Student: This site on the HPt domain-containing protein from Croceibacter atlanticus mixes greasy side chains with acidic ones. How can a minibinder cover the first kind without stranding the second away from water?

Target: MYNLNDIKDIANGDQEFLRTLIKTFIVEVPPDANGLSEAVENGNAALAYQYAHKLKPNLKSFGLNLDFEIGVIENWSERKTEQENAAKASLAISSTIHKVIKSLREDYSL

Starting binder: SAEATPEQEEQEEEAIRGLSEEERRIARSFAKALRNVRRNPRLKGQAANAARLLLLLPEYRPAVERLIEIGAQ

The two are predicted to dock like this:
């Protein structure tokens, strides 16, 4: 569901640093996911783009395989896809983030 | 682990003085990670991602920004 190899490589065996990075993801990513969902619901493609762009590197560093869904949001702001598709992508992003956070909390006792 | 010069170490310690002791330990680990990028440039992306995460925490933000500047010298 997630892959922490990149985060672990940079933490380089420092378990407290690793836990801090994981904890930060758990705490700070959901508000951005909520902002994305709200922007899509409101038809605000520019704001949705900003949230998706902000989320993208954090989601990639945890190995969440959400590049397609993020791309759908970004293409919506460029009018290359429709709001209905952006809504489906936003839901998939939020659902995946919630599942991953649950797994991270269990796997790292957070 | 990468070694800092005494001058770099002094700059890094000055940058993190405003943090609590626990926060300073974590900030030192991040500074070490930035130095490791010089030895292994493949870690550049991972270090950038760690920086982005720490920059979400307001208490770390000034120190992390300064550490990035020091590491870019």
């Amino acid at each position: 569901m997630y892959n922490l190899n990149d985060i672990k490589d940079i933490a380089n065996g420092d378990q407290e640093f690793l836990r801090t990075l994981i904890k930060t993801f758990i705490v700070e990513v959901p508000p951005d996911a909520n902002g994305l969902s709200e922007a899509v619901e409101n038809g605000n493609a520019a704001l949705a783009y900003q949230y998706a762009h902000k989320l993208k590197p954090n989601l990639k560093s945890f190995g969440l395989n959400l590049d397609f869904e993020i791309g759908v949001i970004e293409n919506w702001s460029e009018r290359k896809t429709e709001q209905e598709n952006a809504a489906k992508a936003s839901l998939a992003i939020s659902s995946t983030i919630h599942k991953v956070i649950k797994s991270l909390r269990e796997d790292y006792s957070l | 682990s990468a070694e800092a010069t005494p001058e770099q170490e002094e700059q890094e310690e000055e940058a993190i003085r405003g943090l609590s002791e626990e926060e300073r330990r974590i900030a030192r680990s991040f500074a070490k990670a930035l130095r490791n990028v010089r030895r292994n440039p493949r870690l550049k992306g991972q270090a950038a991602n760690a920086a982005r995460l720490l920059l979400l925490l307001p208490e770390y933000r000034p120190a992390v920004e300064r550490l990035i500047e020091i590491g870019a010298q």

Tutor: The structures and outcomes here are all computed, and none comes from an assay. The starting binder lays its second and third helices over the target's Ile10, Phe17 and Leu21, near the acidic Asp6, Asp14, Glu16 and Glu28. Each design mutates the working design, the best so far, and is compared with it.

Student: Binder Ser29 hydrogen-bonds to target Asp14 and touches Phe17, Leu54 meets Leu21, and Leu56 lies against Thr24 and Glu28. Is S29K/L54A/L56P predicted to bind less well than the start?

Tutor: Yes, far less well. It has no reliable placement on the target, so contacts cannot explain the loss.

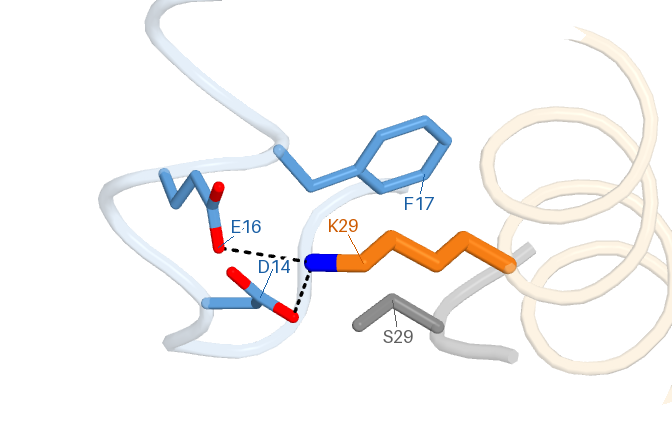
S29K beside target Asp14, Glu16 and Phe17, with the old side chain gray, the new one orange and target residues blue. Only one of the repeated predictions is pictured each time, with dashes for its possible hydrogen bonds; the text goes by what most predictions agree on, which may be fewer bonds.

Student: Tell me what S29K/A50S/L55F does to predicted affinity. Besides Ser29, it changes Ala50, which touches target Ile10 and Leu21, and Leu55, a loop residue without a lasting contact.

Tutor: It lowers it, and the binding arrangement is uncertain. A hydroxyl may suit that greasy spot poorly.

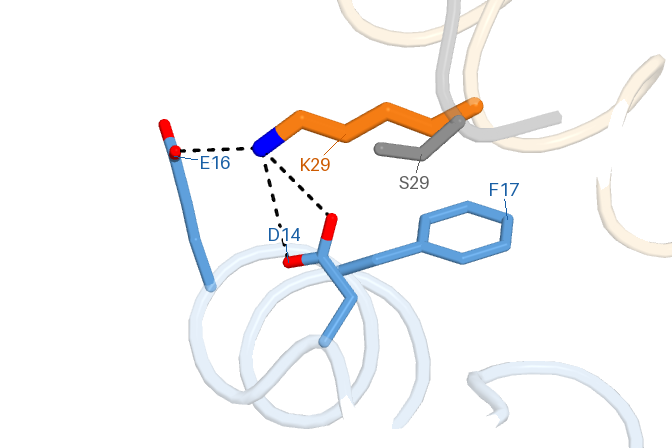
S29K with target Asp14, Glu16 and Phe17.

Student: Both Leu56 and Leu57 in the binder's loop touch target Thr24. What does L56P/L57G do?

Tutor: It reduces predicted affinity. Neither new residue keeps a contact, and the binder shifts, its Arg42 pairing with target Asp6 while Ile26 leaves Thr20. Removing both leucines may loosen this edge.

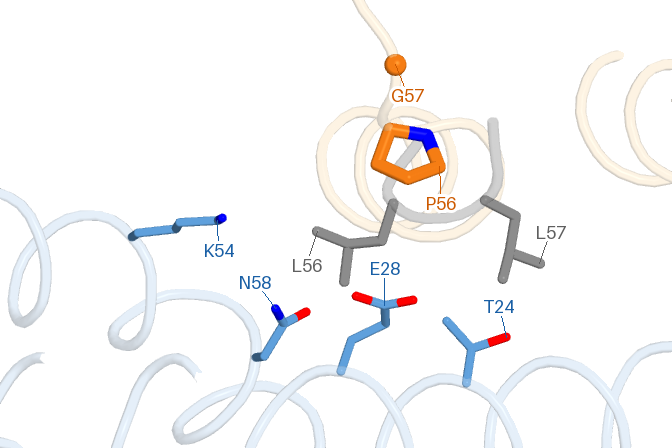
L56P/L57G with target Thr24, Glu28, Lys54 and Asn58.

Student: Binder Gln46 hydrogen-bonds to target Asp6 and touches Ile10. With Ser29 and Leu54 changing too, is S29A/Q46R/L54V expected to bind less well?

Tutor: Yes. Arg46 forms a salt bridge with Asp6, but Ala29 cannot hydrogen-bond to Asp14, Val54 only grazes Phe17 and Leu21, and binder Ala47 and Ala50 lose hydrophobic contacts. Those losses may outweigh the charge pair.

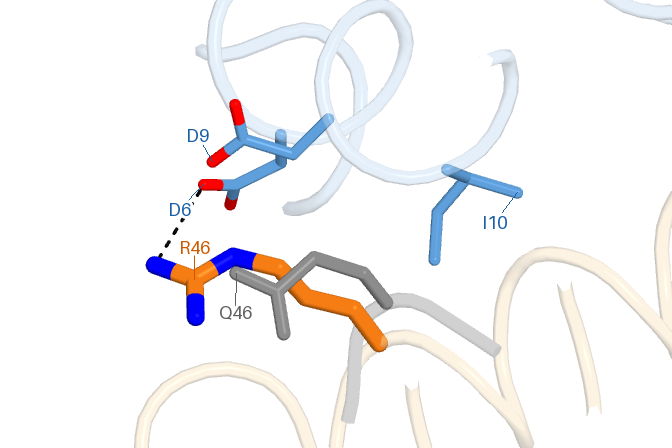
Q46R with target Asp6, Asp9 and Ile10.

Student: Tell me about I26L/R52M/L54M. Ile26 rests on target Phe17 and Thr20, Arg52 on Pro57, and Leu54 on Leu21.

Tutor: Predicted affinity falls. The model cannot place this binder with confidence, leaving the cause open.

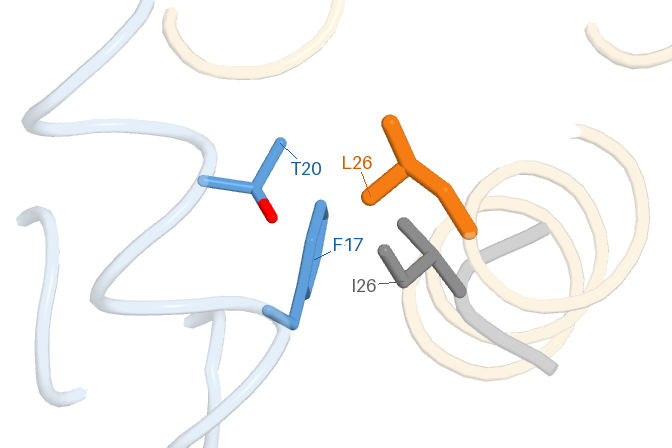
I26L with target Phe17 and Thr20.

Student: What does L19W/Q46K do? Leu19 sits in a loop off the interface, while Gln46 meets target Asp6 and Ile10.

Tutor: It sharply reduces predicted affinity. Without a dependable complex, neither mutation can be singled out.

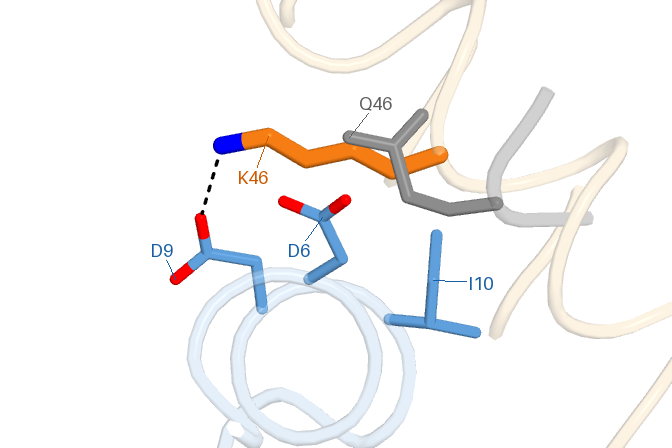
Q46K with target Asp6, Asp9 and Ile10.

Student: Is V37T/L56P/E69A predicted to bind less well? Of these, only Leu56 holds the target, at Thr24 and Glu28.

Tutor: Yes. Pro56 keeps only Glu28, and the other two stay off the interface. Binder Leu53 gains a backbone hydrogen bond to Thr24, but Ile26, Ala47 and Ala50 lose contacts, which suggests looser packing.

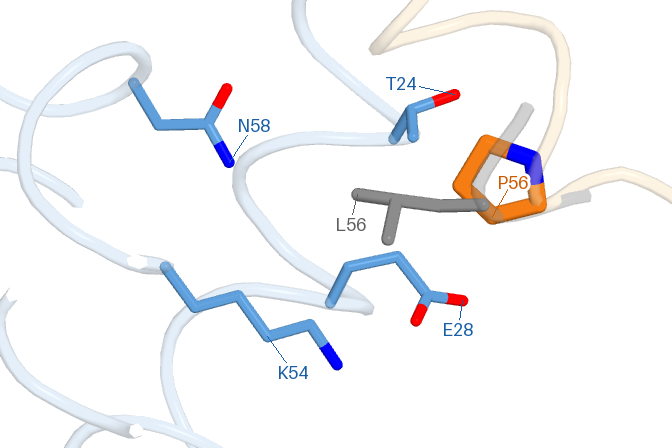
L56P with target Thr24, Glu28, Lys54 and Asn58.

Student: Tell me the effect of N49Y/A50I/L54K. In the third helix, Asn49 touches target Ser61, while Ala50 and Leu54 share Leu21.

Tutor: Computed affinity drops, and no trustworthy pose emerges. Added bulk and a charge beside Leu21 could both be costly.

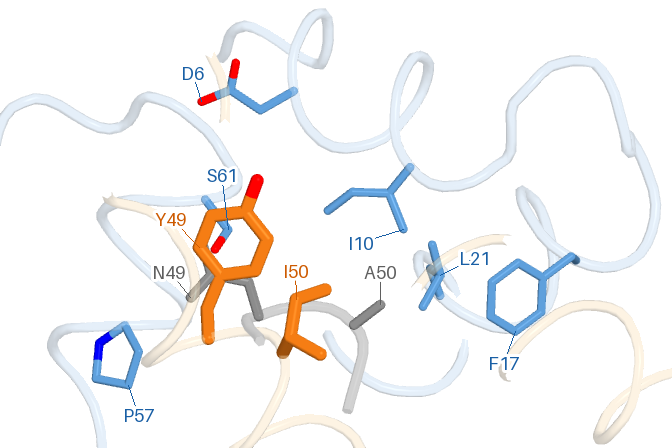
N49Y/A50I with target Asp6, Ile10, Phe17, Leu21, Pro57 and Ser61.

Student: What does S29K/L54V/L56P do, replacing the residues on target Asp14, Leu21 and Thr24?

Tutor: It reduces predicted affinity. Lys29 bridges Asp14 and Glu16, Val54 meets Phe17, and Pro56 just brushes Glu28. Binder Asn36 gains contacts, but Ile26, Gln46 and Ala47 lose some, perhaps cancelling the gains.

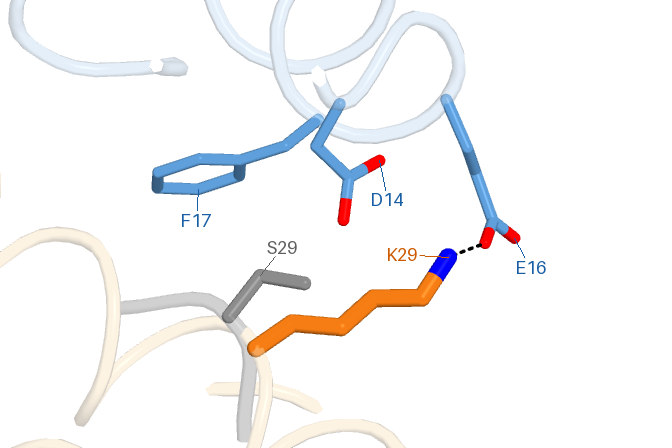
S29K with target Asp14, Glu16 and Phe17.

Student: Leu55 has no stable partner, and Leu56 touches target Thr24 and Glu28. Is L55F/L56P expected to bind less well?

Tutor: No, far better, and it becomes the working design. Neither new residue holds the target. Binder Asn36 gains Asn12 and Leu53 gains Asn58, while Ser29 loses its hydrogen bond. These contacts hardly explain the gain. The pair may favorably reshape the loop, since each mutation has also appeared in weaker designs.

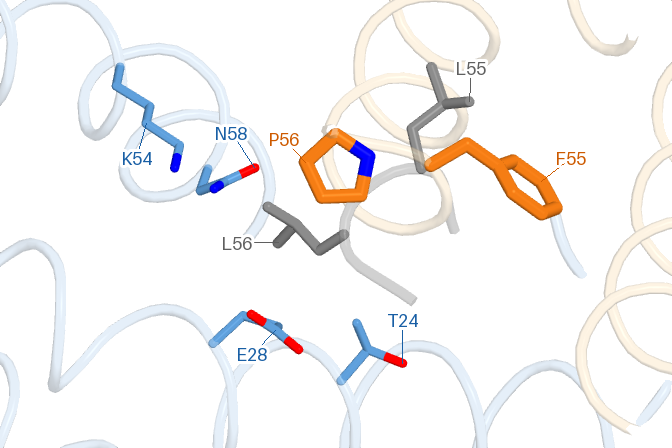
L55F/L56P with target Thr24, Glu28, Lys54 and Asn58.

Student: Ser29 now touches only target Phe17, and Gln46 rests on Asp6 and Ile10. Tell me what S29K/Q46K does.

Tutor: It lowers predicted affinity. Lys29 pairs with Asp14 and Glu16, and Lys46 with Asp6, but position 46 leaves Ile10 and binder Asn36 leaves Asn12. The salt bridges may not repay the lost packing and the cost of shedding water.

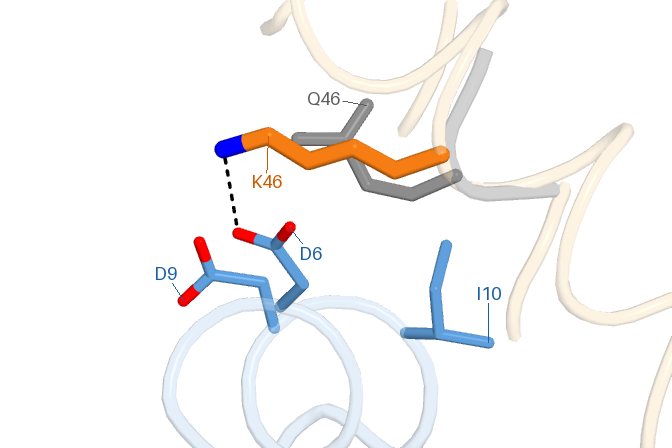
Q46K with target Asp6, Asp9 and Ile10.

Student: What about Q46V/L53H? Alongside Gln46, it replaces Leu53, which nestles among target Thr24, Phe25, Asn58 and Phe62.

Tutor: Predicted affinity falls steeply. Val46 keeps Asp6 and Ile10. His53 hydrogen-bonds to Glu28 and Asn58 but abandons Thr24 and both phenylalanines, probably a poor trade for hydrophobic burial.

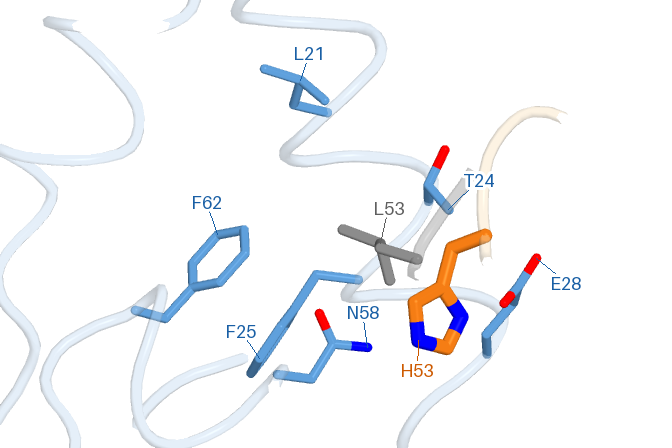
L53H with target Leu21, Thr24, Phe25, Glu28, Asn58 and Phe62.

Student: Phe30 meets target Phe17, Ala33 touches Ile10, and Arg42 pairs with Asp9. Is F30Y/A33G/R42F predicted to bind less well?

Tutor: Yes, much less well, with no convincing placement. A hydroxyl at a greasy contact, a helix-loosening glycine and a lost salt bridge are all plausible causes.

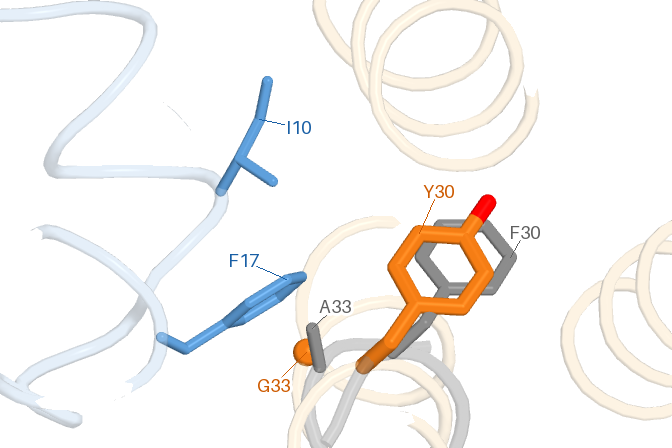
F30Y/A33G with target Ile10 and Phe17.

Student: Tell me what V37A/L53A does. Val37 grazes target Ile10, and Leu53 reaches Thr24, Phe25, Asn58 and Phe62.

Tutor: It greatly lowers computed affinity, and the pose is unresolved. Alanine is probably too short to do the leucine's job.

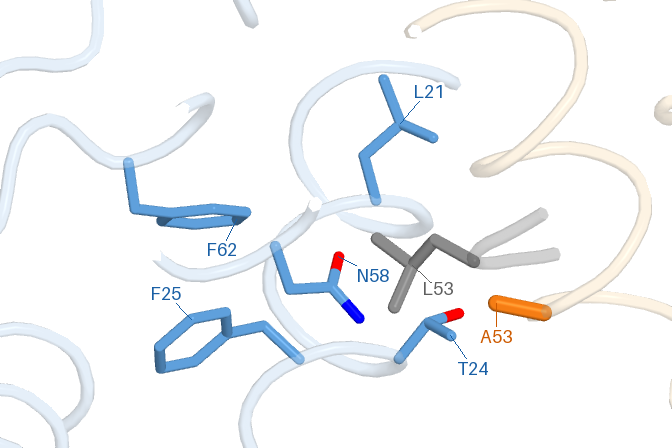
L53A with target Leu21, Thr24, Phe25, Asn58 and Phe62.

Student: What does S29K/Q46K/L54A do? Ser29 touches target Phe17, Gln46 meets Asp6 and Ile10, and Leu54 covers Phe17 and Leu21.

Tutor: It greatly raises predicted affinity and becomes the working design. The lysines again bridge Asp14, Glu16 and Asp6. Ala54 only skims Thr24, while binder Phe30 reaches Leu21, and Arg42 and Leu43 meet Asp6. Only L54A separates this from S29K/Q46K, so it makes the difference here, perhaps by letting the helices reseat. Context matters, since it was also in the far weaker first design.

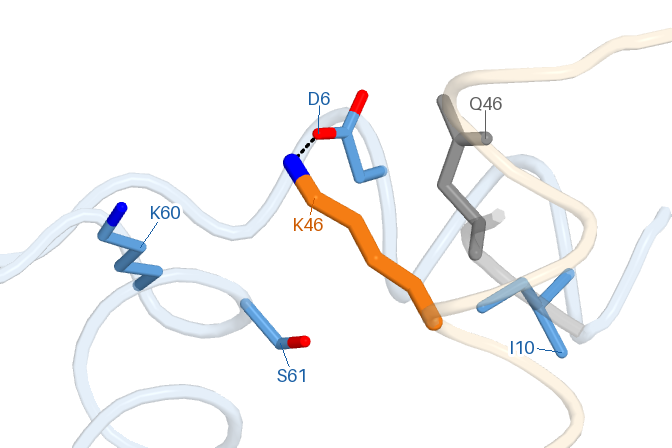
Q46K with target Asp6, Ile10, Lys60 and Ser61.

Student: With Lys29 and Lys46 paired to those acids and Ala33 against target Phe17, is K29R/A33I/K46Q expected to bind less well?

Tutor: Yes, far less well, and its position is uncertain. Isoleucine may crowd Phe17, and glutamine cannot form a salt bridge.

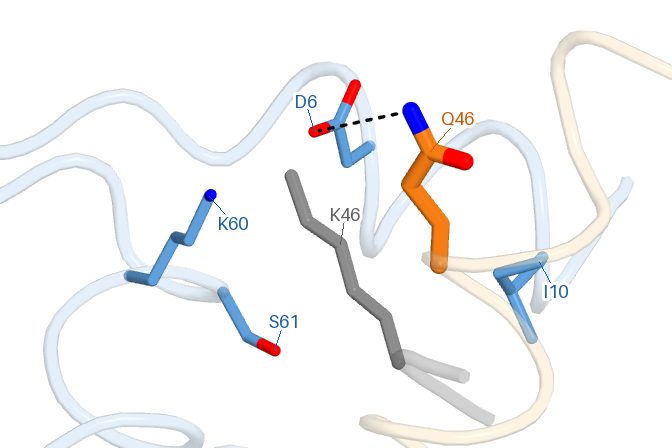
K46Q with target Asp6, Ile10, Lys60 and Ser61.

Student: Tell me about A33G/N36A/L53Y. Ala33 touches target Phe17, Asn36 brushes Asn12, and Leu53 contacts Thr24, Glu28 and Asn58.

Tutor: Predicted affinity drops sharply. Ala36 meets Asn12, but Gly33 has little hold on Ile10 or Phe17. Tyr53 leaves Thr24, reaches target Val29 and Lys54, and hydrogen-bonds to Asp32, while binder Pro56 loses Glu28. The ring may be too long for the leucine's seat.

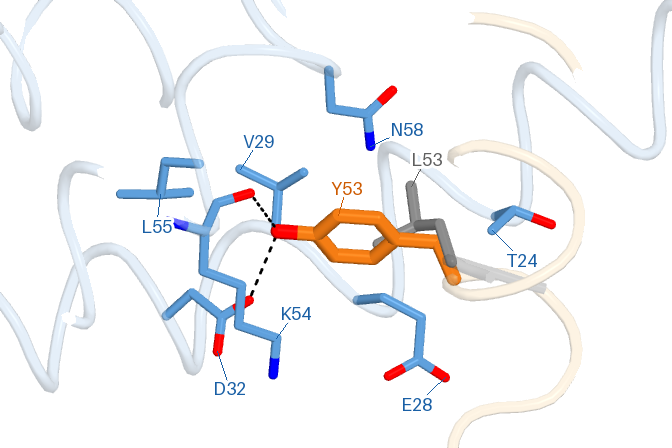
L53Y with target Thr24, Glu28, Val29, Asp32, Lys54, Leu55 and Asn58.

Student: Which design is best overall, and what does this target want?

Tutor: The best carries S29K/Q46K/L54A/L55F/L56P. It is predicted to bind far better than the start, with a confidently modelled interface.

Final binder: SAEATPEQEEQEEEAIRGLSEEERRIARKFAKALRNVRRNPRLKGKAANAARLAFPLPEYRPAVERLIEIGAQ

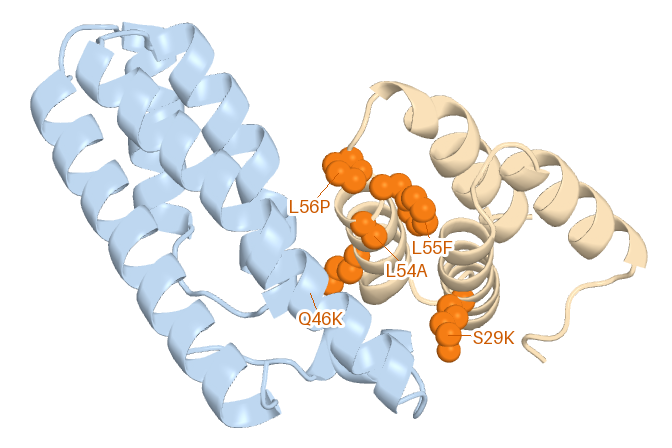
The final complex, with the target pale blue, the binder pale orange and side chains that differ from the start as orange spheres.

Tutor: The predictions favor a hydrophobic center flanked by positive charge. Binder Phe30 covers target Phe17 and Leu21, small Ala33 and Ala47 fit against Phe17 and Ile10, and Leu53 sits by Thr24, Glu28 and Asn58. Around them, binder Arg25 pairs with Glu16, Lys29 with Asp14 and Glu16, and Arg42 and Lys46 with Asp6. The two lysines pay off only alongside Ala54, in a binder whose loop already has Phe55 and Pro56.

The predictions argue against histidine, alanine or tyrosine at binder position 53, glycine or isoleucine at 33, and serine or isoleucine at 50, though each came with other mutations. Above all, avoid adding salt bridges or hydrogen bonds at the expense of the packing between them.